The target was a four helix bundle protein from the Patescibacteria group.

Target sequence: MQDTQFHKELYELMDRYVNRVYDASKKFPKDELFGVTSQLRRAALSVVLNYIEGYARQRNAVLKNFLETSYGSLKESKYLIDFSFGRKYINDMEHKELIEFNDRIGRMLWGIFTKL

Starting nanobody, numbered sequentially rather than by an antibody scheme: EVQLVESGGGLVQPGGSLRLSCAASGRGFIINIMAWYRQAPGKGRELVAGIDLRGVTEYADSVKGRFTISRDNAKNTLYLQMNSLRPEDTAVYYCAAYVFRRDPDTLPWRDSYIYWGQGTLVTVSS

Predicted starting complex, target first:
């Protein structure tokens, strides 16, 4: 796999994930606006923003720190998705779709770590 | 640091209109969600309207069709257009922002904070 094509595919997957998180959370209860809604959206944005910024930097130690933060945020967002499902804020289809995005992103990020 | 400053409150007759503004100042942040809350005397603070980074809006049922929230990302300013005002809209109105920040020295996007303005009084009375 070429590094350029892999990173393009991962970026696109992260972007889709963030957008689907925003779509799913727009119907969350108003009481959650600065609760689960904001925390889930923050965690999802953190995945893509840290990925982009890590690769804008020229140092492997810096890149690793950004990628670890991206991966940690991905795991945090997974918990918040499961929590939201348990609260019935999202339905079965939304939950399955978001978890599939999360798992695919996680496998691709882990693949980067094995090369560092 | 992020600062939120509200303006545009005042006294208005029932049926009148007001436009509230909330200017956000500072550097090194993304404002993920902005919202207007209000607090009438002896009551808890309640959500009036919210708007997210993509421009998707949410309104309390009591203000739907009368109030419009908007944001100008170039100016980092939040607005609330309040039409057809009623005496029950009397309250102190607060701007709130959920801010995604990073410290230039720490590098990763990790930190988030909720910031509140000091409030602006809206009185709807004859």
């Amino acid at each position: 796999m070429q590094d350029t094509q892999f990173h393009k595919e991962l970026y696109e997957l992260m972007d889709r994930y963030v957008n689907r998180v925003y779509d799913a959370s727009k119907k969350f209860p108003k009481d959650e606006l600065f609760g689960v809604t904001s925390q889930l959206r923050r965690a999802a944005l953190s995945v893509v923003l840290n990925y982009i910024e890590g690769y804008a930097r020229q140092r492997n130690a810096v890149l690793k720190n950004f990628l670890e933060t991206s991966y940690g945020s991905l795991k945090e967002s997974k918990y918040l998705i499961d929590f939201s499902f348990g609260r019935k804020y999202i339905n079965d289809m939304e939950h399955k779709e978001l978890i599939e995005f999360n798992d695919r992103i996680g496998r691709m990020l882990w693949g980067i770590f094995t090369k560092l | 640091e992020v600062q939120l400053v509200e303006s545009g409150g005042g006294l208005v007759q029932p049926g009148g209109s007001l436009r509230l503004s909330c200017a956000a100042s500072g550097r090194g942040f993304i404002i993920n969600i902005m919202a207007w809350y209000r607090q009438a005397p002896g009551k808890g603070r309640e959500l009036v309207a919210g708007i997210d980074l993509r421009g998707v809006t949410e309104y309390a049922d009591s203000v739907k069709g009368r109030f419009t929230i908007s944001r100008d990302n170039a100016k980092n300013t939040l607005y609330l257009q309040m039409n057809s005002l009623r005496p029950e809209d009397t309250a102190v109105y607060y701007c709130a922002a959920y801010v995604f920040r990073r410290d230039p020295d720490t590098l990763p996007w990790r930190d988030s904070y909720i910031y509140w303005g000091q409030g602006t009084l809206v009185t709807v009375s004859s």

Every structure described here, and every gain, loss or lack of change in binding, was computed rather than measured.

Round 1 changed Asp52 to Leu and Arg54 to Phe in the binder's CDR2, and the pair was predicted to impair binding. In the starting design, these residues had formed salt bridges with target Arg41 and Asp23, respectively. Hydrophobic side chains could supply neither, a plausible cause, but the variant could not be placed reliably on the target. The starting design remained the parent.

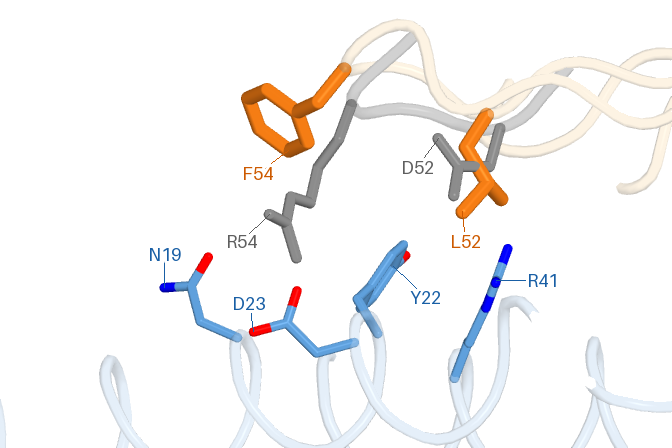
Asp52 to Leu and Arg54 to Phe laid onto the parent's pose, with old side chains in gray, new ones in orange, and target Asn19, Tyr22, Asp23 and Arg41 in blue. Throughout, dashed lines are the polar contacts of just the one model drawn; the discussion ignores those that don't recur across predictions.

In round 2, Tyr59 to Val in CDR2 was predicted to be neutral and was not kept. Tyr59 had hydrogen-bonded to target Lys30 through its backbone, whereas Val59 only grazed that lysine, suggesting that the bond contributed little.

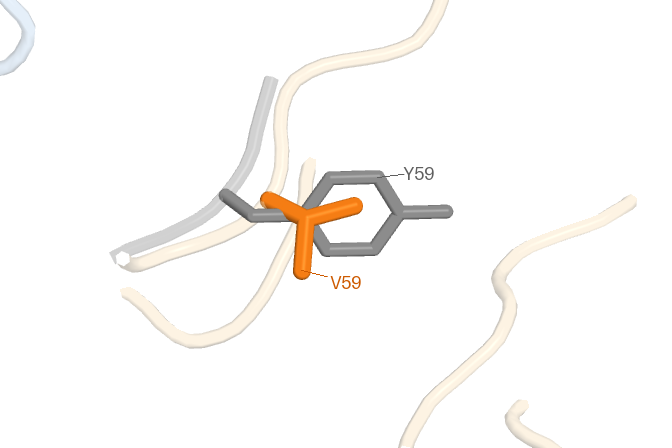
Tyr59 to Val, with no target residue near enough to be drawn.

Round 3 changed Tyr98 to Asp in CDR3, and computed binding went up sharply. Asp98 kept the contacts with target Phe34 and Ser38 but gave up those with Gln39 and Arg42. Elsewhere, binder Leu53 reached target Leu45, and the backbone of binder Arg110 hydrogen-bonded to target Arg42. Removing the bulky ring may have let the loops settle more closely. This variant became the parent.

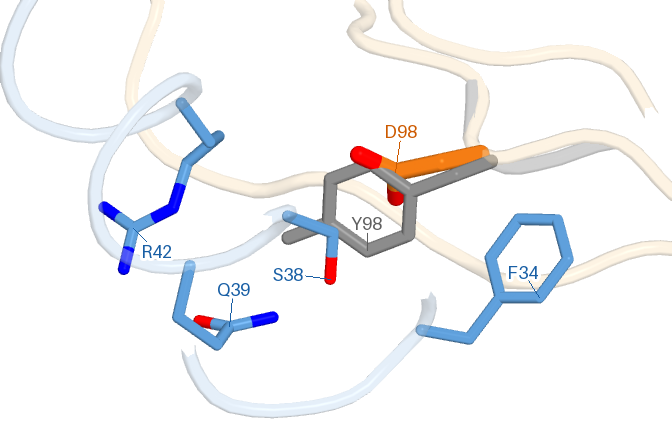
Tyr98 to Asp, with target Phe34, Ser38, Gln39 and Arg42.

Round 4, Pro108 to Ile in CDR3, was expected to enhance affinity and was carried forward. Proline had touched target Asn65, Phe66 and Thr69, and isoleucine retained the latter two. Binder Ile30 also met target Leu49, and binder Trp109 met target Glu53. A larger hydrophobic side chain or a freer backbone may have improved the fit.

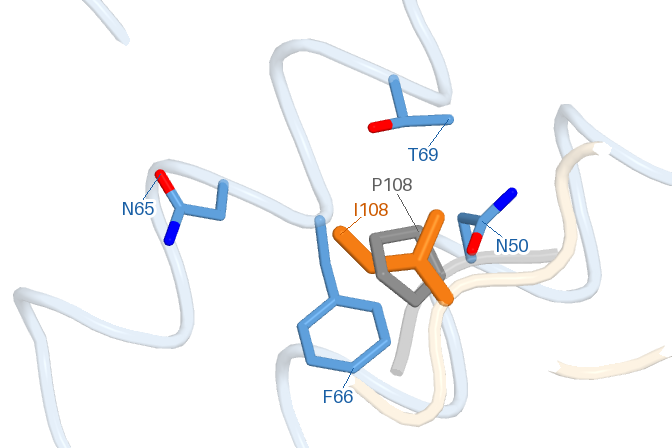
Pro108 to Ile, with target Asn50, Asn65, Phe66 and Thr69.

Round 5 combined Asp98 to Phe with Trp109 to Asn in CDR3. The variant was predicted to bind far worse and was dropped, with no dependable model of its complex. Trp109 had lain against target Leu49, Asn50 and Glu53, a surface that asparagine would struggle to cover, while Phe98 brought back a ring where aspartate had met target Phe34 and Ser38. Either substitution could have been responsible.

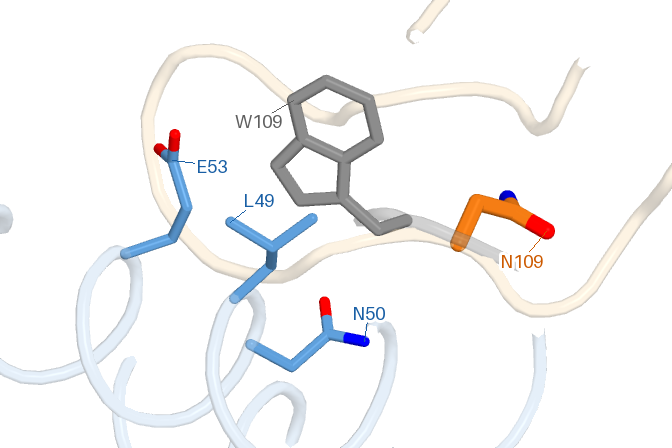
Trp109 to Asn laid onto the parent's pose, with target Leu49, Asn50 and Glu53.

In round 6, Leu107 to Ile in CDR3 was predicted to be deleterious, so leucine stayed. Ile107 still touched target Phe66 but no longer Arg57, and binder Trp109 lost its packing against target Asn50 and its hydrogen bond to Glu53. Branching closer to the backbone may have disturbed the loop.

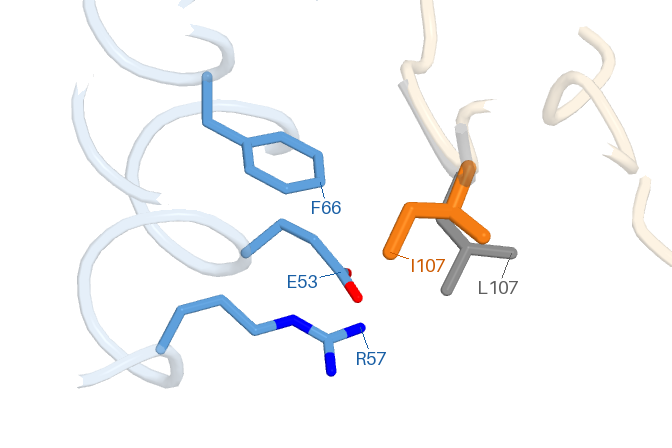
Leu107 to Ile, with target Glu53, Arg57 and Phe66.

Round 7 paired Val56 to Asp in CDR2 with Ala96 to Gly in CDR3, and together they were predicted to improve binding. Asp56 preserved valine's contact with target Lys26 and added a salt bridge to it. Gly96 largely withdrew from target Phe34, while the binder's framework Trp116 came into contact with that ring. The new charge pair was an attractive explanation, although neither substitution was tested alone. Both entered the parent.

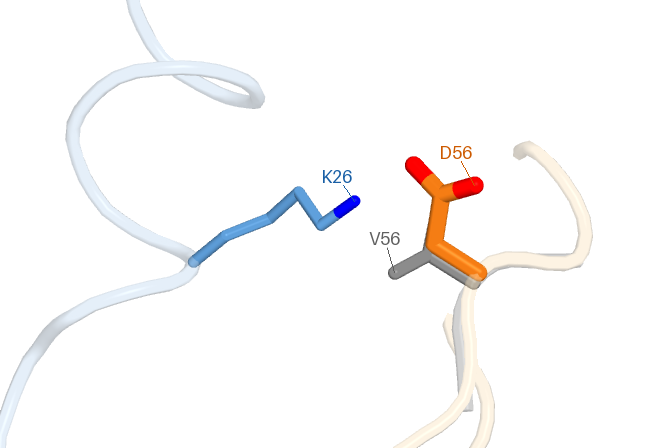
Val56 to Asp, with target Lys26.

With Arg54 to Glu in CDR2, in round 8, computed binding went down steeply. Arginine had hydrogen-bonded to target Asn19 and formed a salt bridge with Asp23. Glutamate lost these interactions and set a negative charge beside Asp23, while binder Asp52 and Leu53 lost contact with target Tyr22. A new salt bridge to target Lys26 evidently did not compensate, and the variant was discarded.

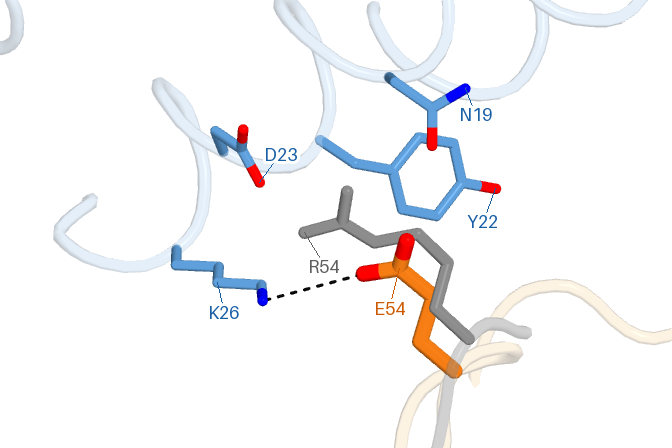
Arg54 to Glu, with target Asn19, Tyr22, Asp23 and Lys26.

Round 9 changed Arg54 to Gln, which was expected to reduce affinity. Glutamine kept a hydrogen bond to target Asn19 and the contact with Tyr22, but lost the bond to the Asn19 backbone and the Asp23 salt bridge. The order of arginine, then glutamine, then glutamate suggested a preference for positive charge here. Arg54 was retained.

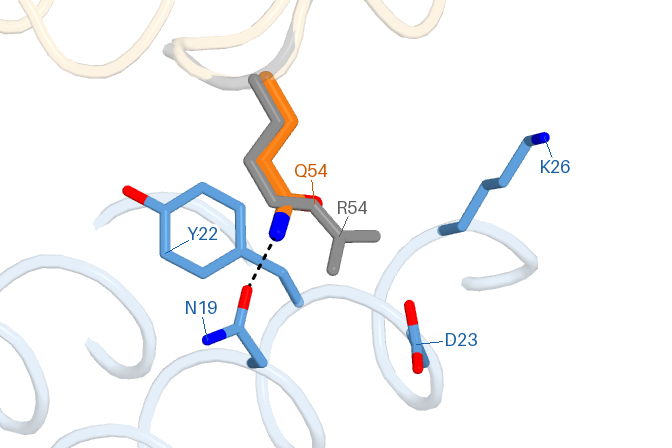
Arg54 to Gln, with target Asn19, Tyr22, Asp23 and Lys26.

In round 10, Leu107 to His left computed binding about the same. Histidine maintained the contact with target Phe66 and added a hydrogen bond to Arg57, but binder Arg102 now sat near that same arginine. Repulsion may have offset the new bond, and the parent was unchanged.

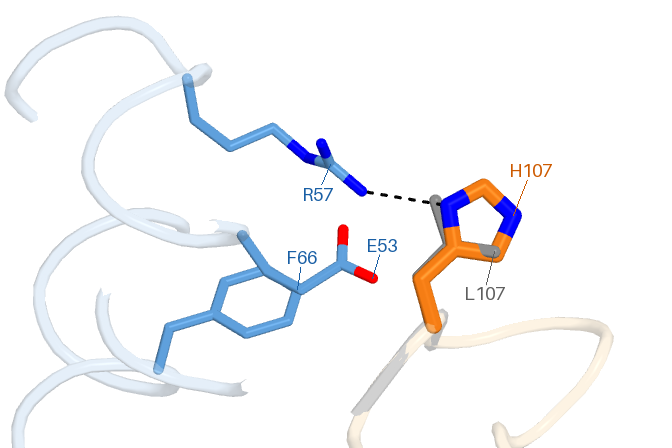
Leu107 to His, with target Glu53, Arg57 and Phe66.

Round 11 combined Glu58 to Ile in CDR2 with Phe100 to Leu in CDR3 and was predicted to be neutral. Ile58 rested against target Leu33, which glutamate had only brushed, while Leu100 kept target Leu45 and Ser46 but lost Arg42 and Leu49. Salt bridges appeared from binder Asp61 and Asp98 to target Lys30 and Arg42, respectively. Gains and losses may have cancelled, and neither substitution was kept.

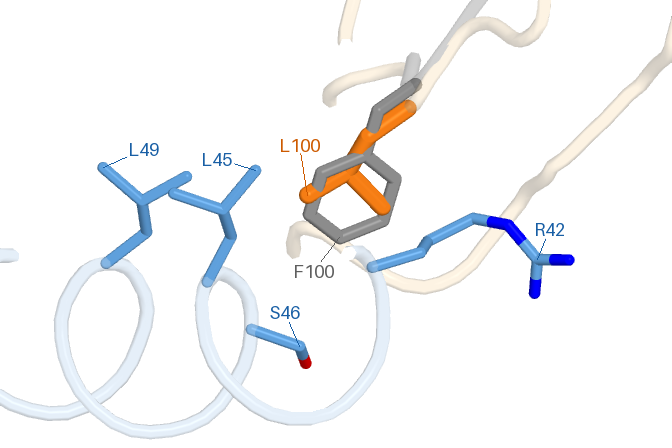
Phe100 to Leu, with target Arg42, Leu45, Ser46 and Leu49.

The round 12 variant, Asp98 to Ser with Phe100 to Leu, was predicted to bind about as well as the parent and was set aside. Ser98 touched target Phe34 but no longer Ser38, and Leu100 again fell short of target Leu49. The tolerance of serine suggested that small size at position 98 mattered more than negative charge.

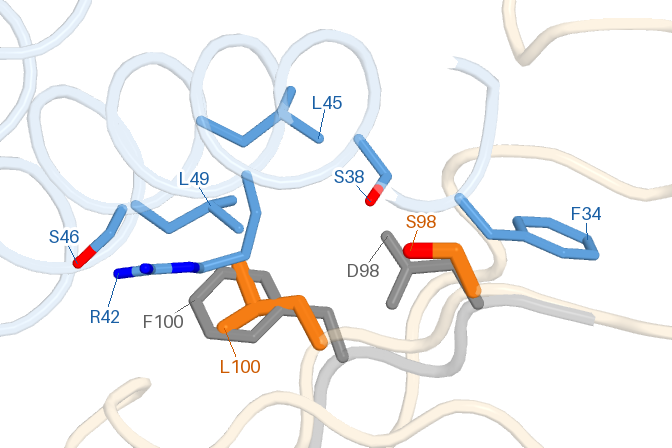
Asp98 to Ser and Phe100 to Leu, with target Phe34, Ser38, Arg42, Leu45, Ser46 and Leu49.

Round 13, Phe100 to His, was expected to leave affinity essentially unchanged. Histidine lay along target Arg42, Leu45 and Ser46, trading the Leu49 contact for a hydrogen bond to Ser46. This partly polar patch seemed to accept either ring, and Phe100 stayed.

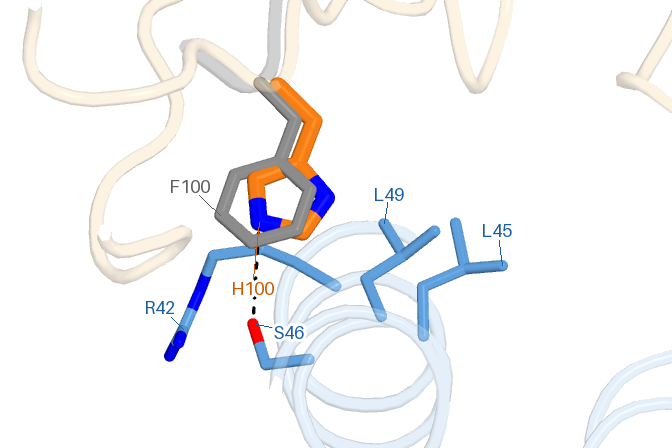
Phe100 to His, with target Arg42, Leu45, Ser46 and Leu49.

In round 14, Arg102 to Asn in CDR3 was predicted to be neutral and was not adopted. The salt bridge to target Glu53 disappeared, asparagine found no lasting partner, and binder Trp109 also lost its hold on Glu53. These interactions therefore appeared dispensable, unlike those of binder Arg54.

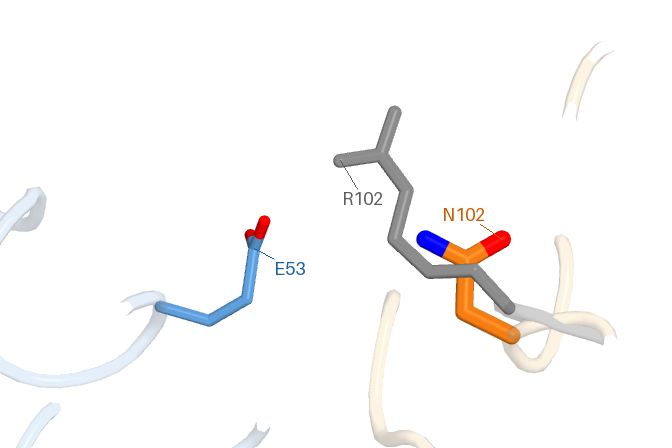
Arg102 to Asn, with target Glu53.

Round 15 changed Leu107 to Gly, and computed binding held steady, leaving the parent in place. Glycine made only glancing contact with target Glu53 and Phe66, so leucine's packing against Phe66 seemed to add little. The predicted cost of isoleucine here was thus more likely due to its shape than to a missing contact.

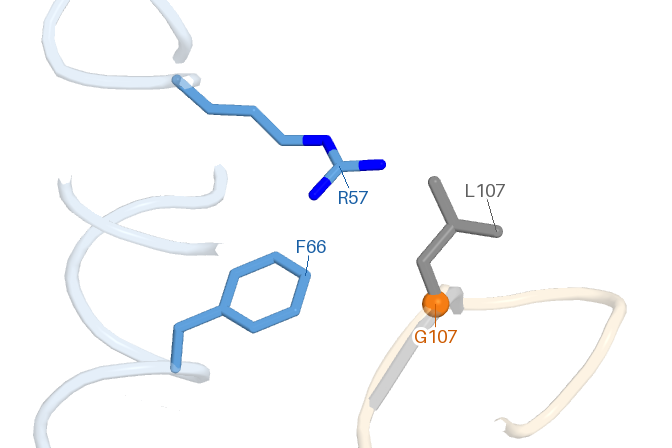
Leu107 to Gly, with target Arg57 and Phe66.

Round 16 joined Arg102 to Leu with Leu107 to Ile and was predicted to impair binding. Leu102 lacked the salt bridge to target Glu53, Ile107 scarcely reached target Phe66, and binder Trp109 parted from Glu53. Rounds 6 and 14 pointed to Ile107 as the likelier cause, though Leu102 was never tested alone. The pair was dropped.

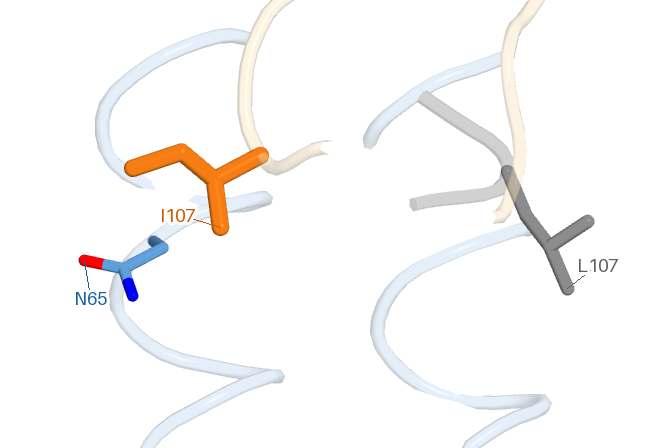
Leu107 to Ile, with the parent laid onto the variant's pose and target Asn65 drawn.

Round 17 changed Asp98 to Val and Ser112 to Tyr in CDR3, and the variant was predicted to bind far worse. Val98 touched target Phe34 and Ser38 as aspartate had. Ser112 had touched only target Arg42, whereas tyrosine also reached Ser38 and Gln39 and hydrogen-bonded to Ser38 and the Phe34 backbone. Binder Leu107 lost target Phe66. These contacts did not explain so large a decline, although crowding was possible, and neither substitution was kept.

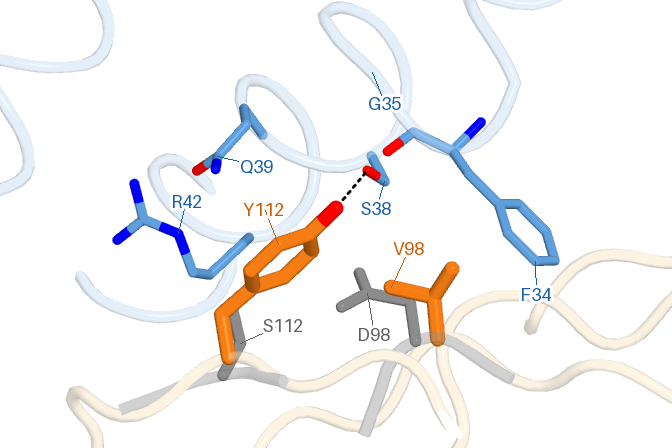
Asp98 to Val and Ser112 to Tyr, with target Phe34, Gly35, Ser38, Gln39 and Arg42.

The best design overall was the parent from round 7, carrying Val56 to Asp, Ala96 to Gly, Tyr98 to Asp and Pro108 to Ile. It was predicted to bind far better than the start, and its interface was modelled with confidence.

Final sequence: EVQLVESGGGLVQPGGSLRLSCAASGRGFIINIMAWYRQAPGKGRELVAGIDLRGDTEYADSVKGRFTISRDNAKNTLYLQMNSLRPEDTAVYYCGADVFRRDPDTLIWRDSYIYWGQGTLVTVSS

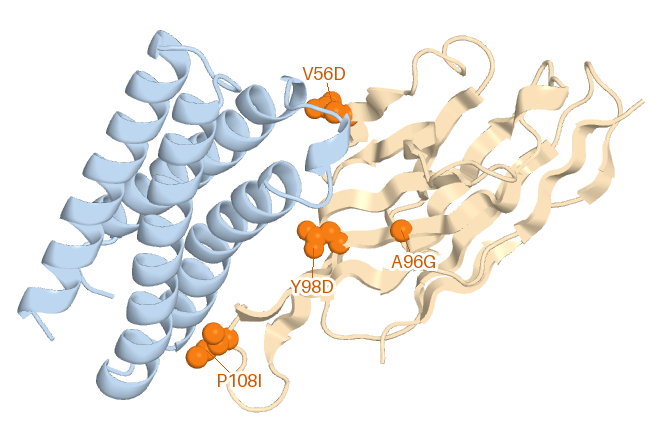
The final complex, with the target in pale blue, the binder in pale orange and the side chains that differ from the start as orange spheres.

Against this target, the predictions favored complementary charges in CDR2: most clearly Arg54 opposite target Asp23, and, on the evidence of paired substitutions, Asp52 and Asp56 opposite target Arg41 and Lys26. In the preferred design, binder Ile33, Ala35, Tyr37, Ile114 and Trp116 gave target Phe34 a hydrophobic surround. In CDR3, the predictions favored a small polar residue at 98 and isoleucine over proline at 108, against target Phe66 and Thr69. Trp109, lying across target Leu49 and Asn50, probably also carried part of the interface.

Binder position 100 tolerated histidine or, in pairs, leucine, while 102 tolerated asparagine and 107 histidine or glycine. The changes to avoid, by these predictions, were loss or reversal of the positive charge at 54, a bulky aromatic at 98 and isoleucine at 107. Hydrophobic residues at both 52 and 54, Phe98 with Asn109, and Val98 with Tyr112 were disfavored as pairs.